# Fitting a helical minibinder to a Streptomyces oxidase

This site on pyridoxine/pyridoxamine 5'-phosphate oxidase from Streptomyces poses a mixed chemical problem. Aromatic and aliphatic side chains lie among basic and acidic ones, so a binder must cover greasy surface without stranding charges. All structures and binding outcomes here are computed, not measured.

Target sequence: MTPFGGFDSVTTSLLDDKNFATLATVNPDGGPQTSVVWYVREGDTVLISVTANRKKARNIERDPRVSLAVFDLSNPYRSAEIRGTAELLPDPDKVLPKRLSQRYLGEDPPPETASRLIVRITPERVNGFTV

Starting binder, 72 residues: SKELERKIKAVIKKIIEAPIANYRGYYAAQEALAAAGVPEKEANAILDELEEKNDQEMAGLYQELQELLAQH

Structure prediction before any mutation:
């Protein structure tokens, strides 16, 4: 089976626009937990900032399988599903929440004592959809 | 139909607006709990519940969008 060879131009465009993503993680009972997240594409990966010890971070630590769905907000009949594996990386200087807040709101995030982690999603399958 | 298009646009508007409102509400709640000196374990439980409520709201909006798009 051929490994994921990178996002095509359509998926890249969808990810580079300011859309929201729905992240699915695996709960302890095997069921899905979904949440809407901000994201940014970094080459052939997708980065998400999570507060440490939150449900999605605990889920990923236990079971790294994730799915990410992105709808084109300017054309909601178009979407993509990215299935892959997530890893949790330290972000002690909170670089990613600052990057994401600037991307989506054009401002810095409020001060936060809680620790942040980077969720780096390495895609294994990408499915594009048009209704 | 014009009614279907109107419903889709209304749901899209909510999907655009709610994540930002939820982000700001989450930070405000986190700050208020810290300022009130709520112990970390209790504060985390409150924030988990807030996130669950926000996640359920968003799941409902996306489900509604998918149902409307299926009528296309």
């Amino acid at each position: 089976m051929t490994p994921f060879g990178g996002f095509d131009s359509v998926t890249t465009s969808l990810l580079d626009d300011k859309n929201f993503a729905t992240l699915a993680t695996v709960n302890p009972d095997g069921g899905p937990q979904t949440s809407v997240v901000w994201y940014v594409r970094e080459g052939d990966t997708v980065l998400i900032s999570v507060t440490a010890n939150r449900k999605k971070a605990r889920n990923i630590e236990r079971d790294p399988r994730v799915s990410l769905a992105v709808f084109d907000l300017s054309n909601p009949y178009r979407s993509a599903e990215i299935r892959g594996t997530a890893e949790l990386l330290p972000d002690p200087d909170k670089v990613l929440p600052k990057r994401l807040s600037q991307r989506y709101l054009g401002e810095d995030p409020p001060p936060e004592t809680a620790s942040r982690l980077i969720v780096r999603i390495t895609p294994e399958r990408v499915n594009g959809f048009t209704v | 139909s014009k009614e279907l298009e109107r419903k889709i646009k209304a749901v899209i508007k909510k999907i655009i607006e709610a994540p930002i409102a939820n982000y700001r509400g989450y930070y405000a709640a986190q700050e208020a709990l810290a300022a009130a000196g709520v112990p970390e374990k209790e504060a985390n439980a409150i924030l988990d519940e807030l996130e669950e409520k926000n996640d359920q709201e968003m799941a409902g909006l996306y489900q509604e969008l998918q149902e409307l798009l299926a009528q296309h």

The binder presents two helices to the target. Each mutant is compared with the parent sequence, the best design up to that point.

## I16F

Binder I16, in helix 1, rests against target L73. The predicted consequence of I16F for complex formation is a loss. The phenylalanine meets target F20 instead of L73, suggesting that the ring fits poorly where the branched chain sat. I16 stays.

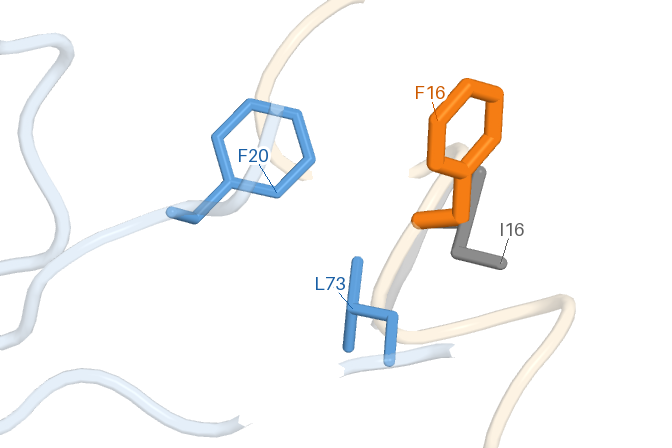
I16F beside target F20 and L73, with the old side chain gray, the new one orange and target residues blue. Here and below, any dashes link polar atoms that lie close in one sampled model; the text follows the consensus of the predictions, so the two can differ.

## M58W

Binder M58, in helix 2, lies on target V36. With M58W, predicted binding comes out about equal to the parent's. Tryptophan still contacts only V36, so the extra bulk seems to find little more to cover. M58 is retained.

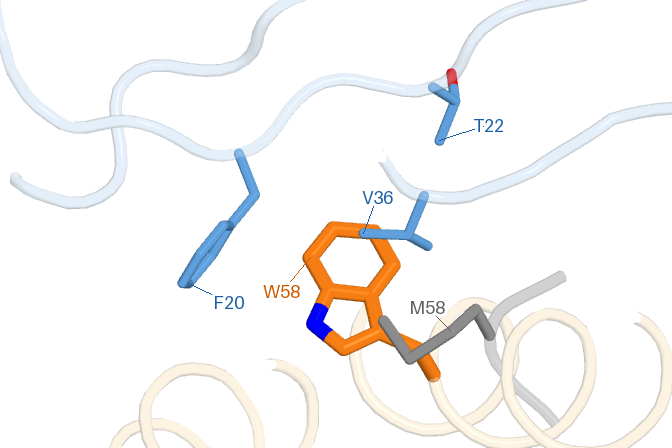
M58W with target F20, T22 and V36.

## N44Q

Binder N44, in helix 2, packs against target R54 and hydrogen-bonds to it. When N44Q is introduced, the modelled complex is weaker. Glutamine reaches target T113 and A114 instead, while binder E51 loses its salt bridge to target K56. The added methylene probably pulls this polar network out of register, and N44 stays.

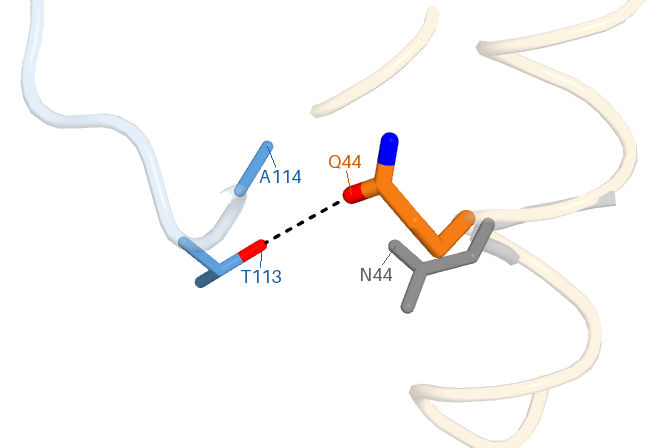
N44Q near target T113 and A114, with the old binder superimposed on the new pose.

## Y23R

Binder Y23, in helix 1, touches target W38 and L105 and hydrogen-bonds to S101. The prediction for Y23R is a probable wash. Arginine keeps only the W38 contact, which may be the part that matters most. The parent is unchanged.

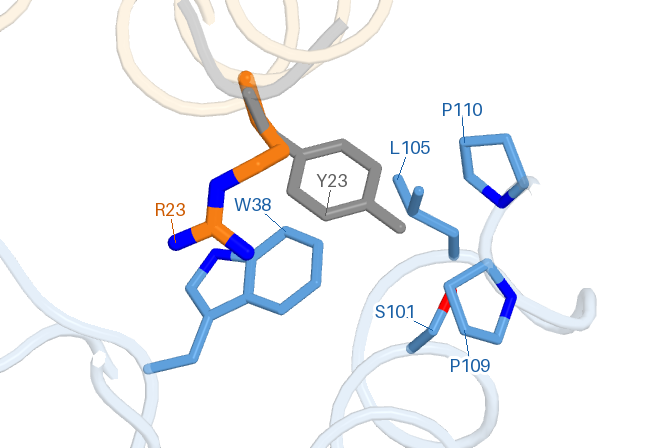
Y23R among target W38, S101, L105, P109 and P110.

## Q30R and D55Y

Binder Q30, in helix 1, hydrogen-bonds to target E112. Binder D55, in helix 2, hydrogen-bonds to target Q33 and touches S35. Together, the replacements bring a predicted loss in complex formation.

The new arginine bonds to target T51 and forms a salt bridge with E112, but approaches the like charge of R116. The tyrosine lies on target T22 and T34. Repulsion or bulk could be responsible, but neither replacement is tested alone. Both are dropped.

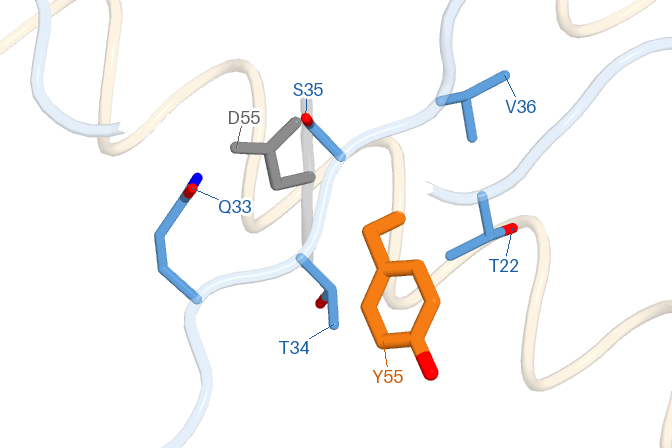
D55Y with target T22, Q33, T34, S35 and V36.

## Y26Q

Binder Y26, in helix 1, only grazes target T51 and R54. With Y26Q, predicted binding comes out stronger than the parent's. Glutamine hydrogen-bonds to target R54, and binder L47 and D48 gain contacts with that arginine too. A slimmer polar side chain probably accommodates the guanidinium better than the ring does. This mutant becomes the parent.

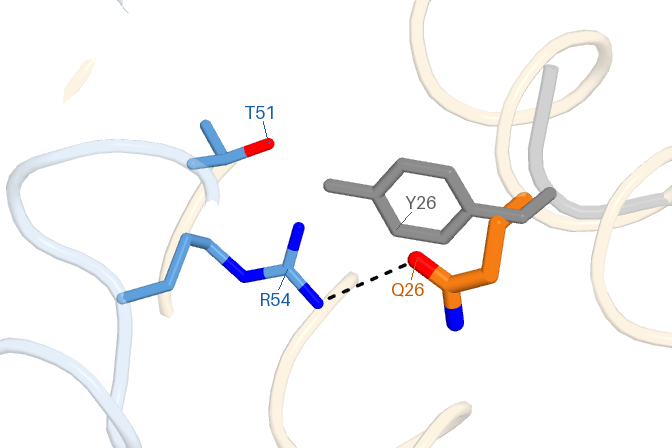
Y26Q beside target T51 and R54.

## D55T

Binder D55 now sits against target T34 and S35. When D55T is introduced, the modelled complex is essentially no different. Threonine keeps those contacts and hydrogen-bonds to the T34 backbone, so the carboxylate appears dispensable. The parent keeps D55.

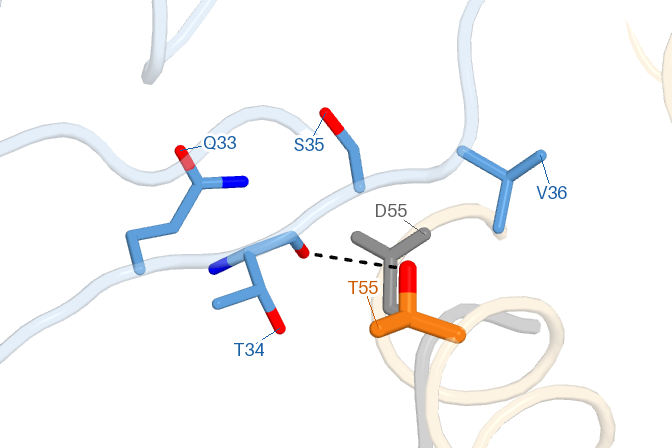
D55T along target Q33, T34, S35 and V36.

## E31S and L65M

Binder E31, in helix 1, brushes target P111 and E112, while binder L65, in helix 2, rests on target P76. The pair is predicted to be an improvement.

Serine makes no persistent contact, and methionine shifts onto target F71. Removing an acid near target E112 may ease repulsion, and a flexible thioether can suit an aromatic face, but their contributions cannot be separated here. Both are carried forward.

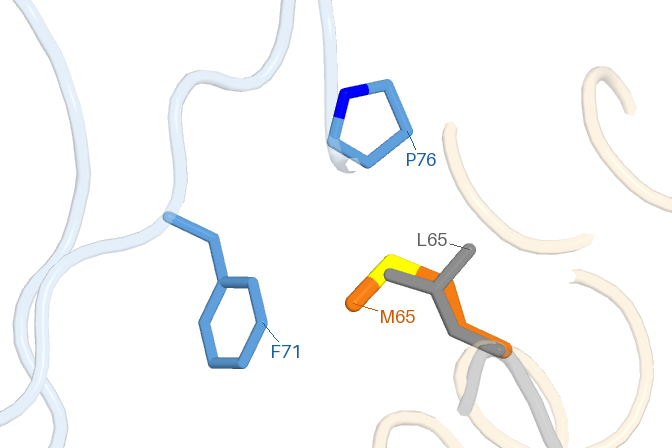
L65M with target F71 and P76.

## D48T

Binder D48, in helix 2, forms salt bridges with target R54 and R58, packs against R54 and K55, and hydrogen-bonds to the K55 backbone. The predicted consequence of D48T is a large loss.

Threonine manages only a hydrogen bond to R54, and binder Y27 and Q30 lose their bonds to target R116 and E112. A short neutral side chain presumably cannot anchor this basic patch, and a new salt bridge from binder E52 to target K55 does not compensate. D48 stays.

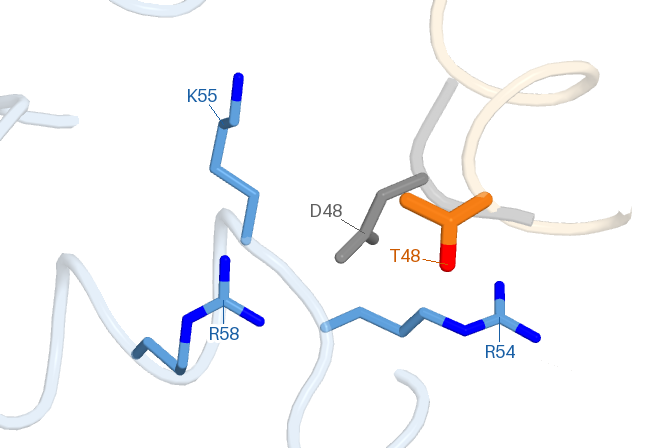
D48T facing target R54, K55 and R58.

## P19E

Binder P19, in helix 1, contacts target F20 and V36. With P19E, binding is computed to be stronger than the parent's. Glutamate keeps both contacts and reaches target W38, packing against it and forming a hydrogen bond. Binder I15 and I16 also settle onto target F20, and I12 onto L73.

The likely benefit is a longer side chain, perhaps helped by removing proline's constraint on the helix. This mutant is the new parent.

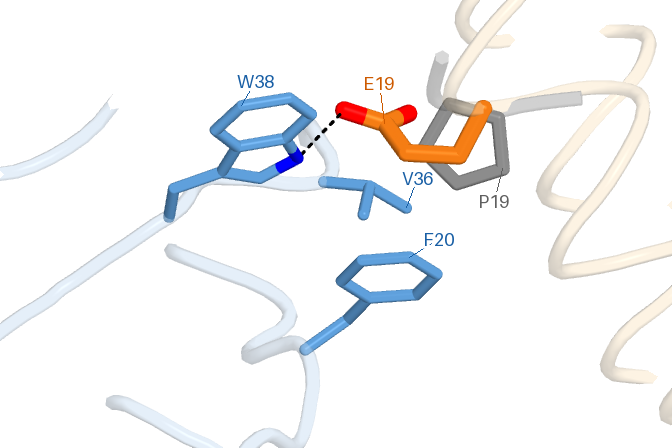
P19E against target F20, V36 and W38.

## Y23R in the E19 background

Binder Y23 still touches target W38, L105 and S101. When Y23R is introduced here, the modelled complex is about as tight as before. Arginine again holds only W38, and now lies near the like charge of target R116. The contacts do not explain why this costs so little. Y23 remains.

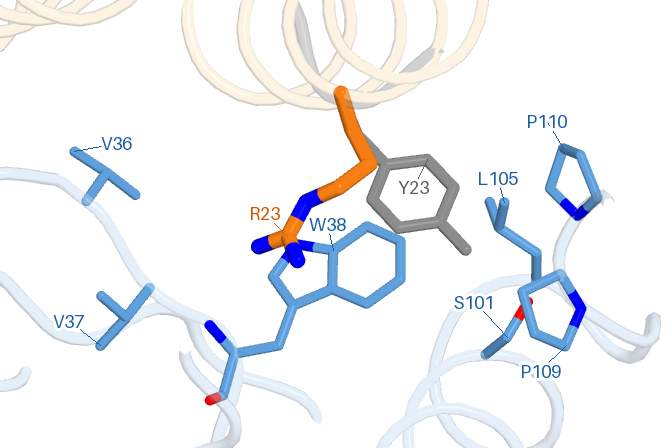
Y23R with target V36, V37, W38, S101, L105, P109 and P110.

## L69V

Binder L69, late in helix 2, covers target P76 and Y77. L69V is a probable wash in predicted binding. Valine keeps both partners and adds target V131, suggesting that a smaller hydrophobe suffices. L69 is kept.

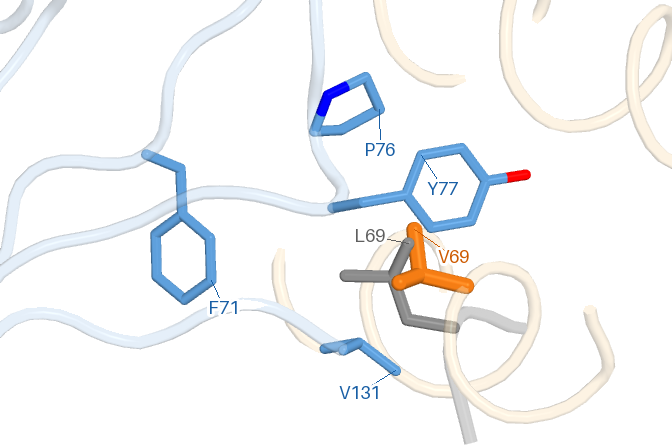
L69V near target F71, P76, Y77 and V131.

## E19R

Binder E19 lies across target F20, V36 and W38, hydrogen-bonding to the tryptophan. E19R makes no appreciable difference to predicted complex formation. Arginine covers the same residues with the opposite charge and without the hydrogen bond. That points to reach or backbone geometry, rather than charge, as the advantage over proline. E19 stays.

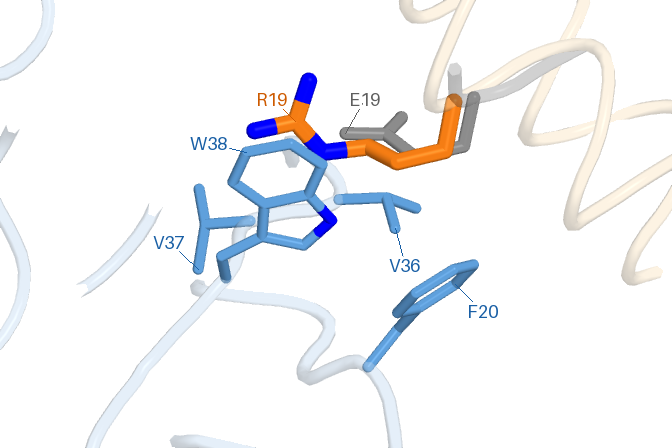
E19R with target F20, V36, V37 and W38.

## D55T in the E19 background

In this parent, binder D55 touches only target S35. With D55T, predicted binding comes out about level. Threonine again packs on target T34 and S35 and bonds to the T34 backbone, perhaps merely replacing a bond to water. It is not adopted.

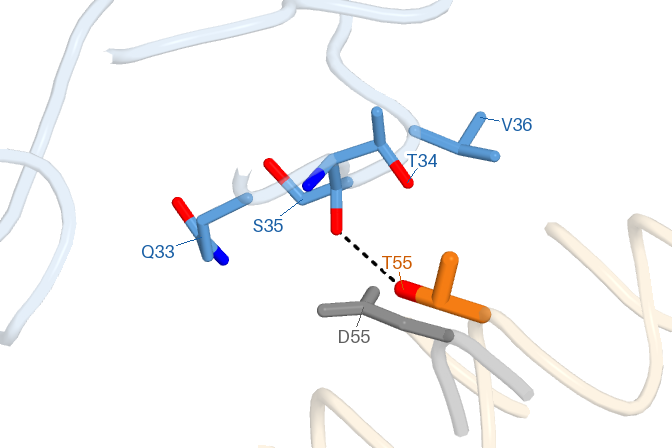
D55T in the E19 background, beside target Q33, T34, S35 and V36.

## D55E

Binder D55, resting on target S35, is next lengthened by a methylene. When D55E is introduced, the modelled complex is much the same. Glutamate keeps S35 and hydrogen-bonds to the backbone of target V36. This strand seems to accept several polar partners equally, and D55 remains.

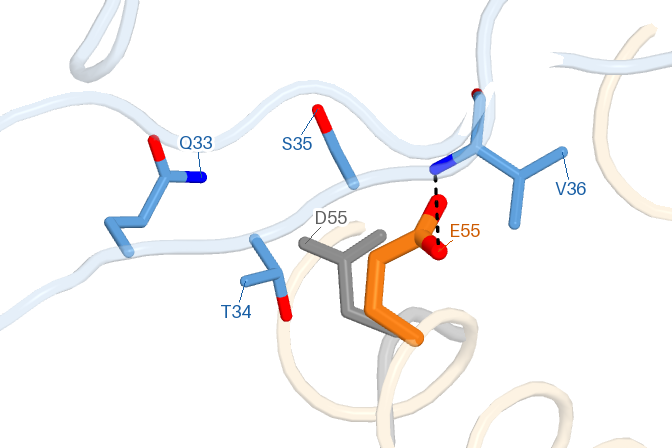
D55E alongside target Q33, T34, S35 and V36.

## L47M

Binder L47, in helix 2, packs against target R54, with a backbone hydrogen bond to it. The prediction for L47M is a probable wash. Methionine keeps the packing. Target R54 loses its bonds to binder Q26 and D48 but gains others to Q30 and N44, plausibly an even exchange. L47 stays.

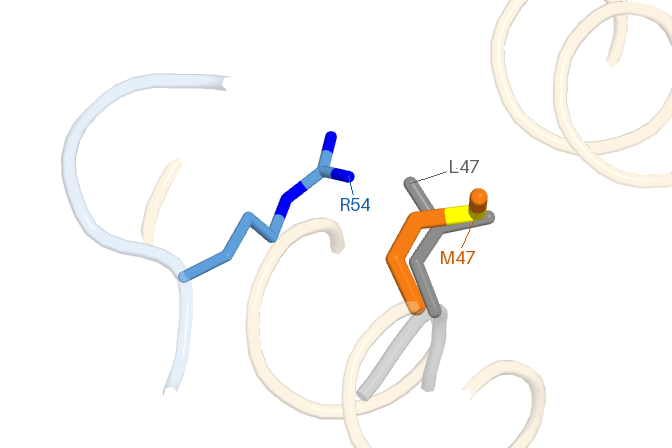
L47M against target R54.

## M65I

Binder M65 lies on target F71. The predicted consequence of M65I is no real difference. Isoleucine has no lasting target contact, so methionine's packing on F71 is unlikely by itself to explain the earlier gain from E31S with L65M. M65 is retained.

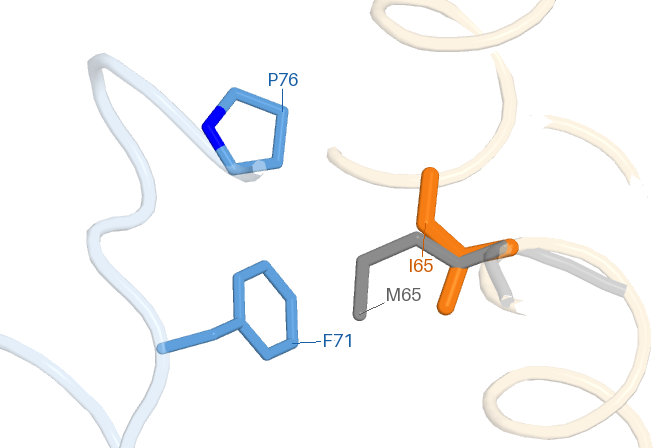
M65I with target F71 and P76.

## The resulting design

The best design carries P19E, Y26Q, E31S and L65M. It is predicted to bind far better than the starting sequence, with a confidently modelled interface.

Final binder: SKELERKIKAVIKKIIEAEIANYRGQYAAQSALAAAGVPEKEANAILDELEEKNDQEMAGLYQEMQELLAQH

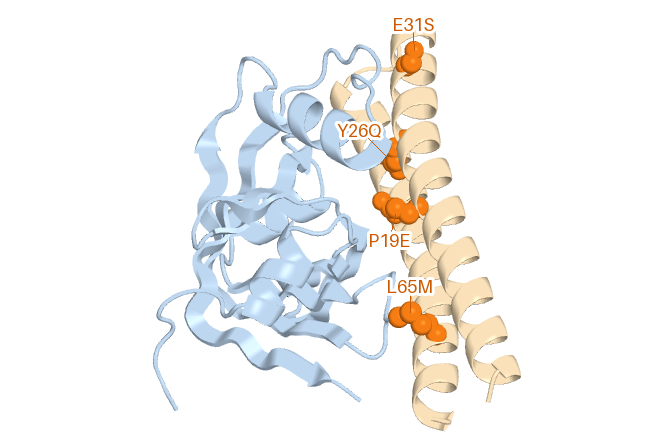
The final complex, with the target pale blue, the binder pale orange and side chains that differ from the start as orange spheres.

## What the target asks of a binder

The predictions favor an acidic, polar face against target R54, K55 and K56. Aspartate at binder position 48 is the clearest requirement, supported by a slim amide at 26 and asparagine at 44. Binder E51 adds salt bridges here, as R24 does with target E107, though neither is varied.

Over target F20, V36, W38 and L73, they favor isoleucine at binder position 16 and a long side chain of either charge at 19. Binder Y27 and Q30 engage the target's E112 and R116 region, and serine at 31 is favored together with methionine at 65. Binder positions 23, 47, 58, 65 and 69 tolerate the alternatives tried, and 55 accepts aspartate, glutamate or threonine.

The changes to avoid are threonine at 48, glutamine at 44, phenylalanine at 16, the pairing of Q30R with D55Y, and a return to proline at 19 or tyrosine at 26. An extra hydrogen bond or a larger hydrophobe does not by itself improve predicted binding.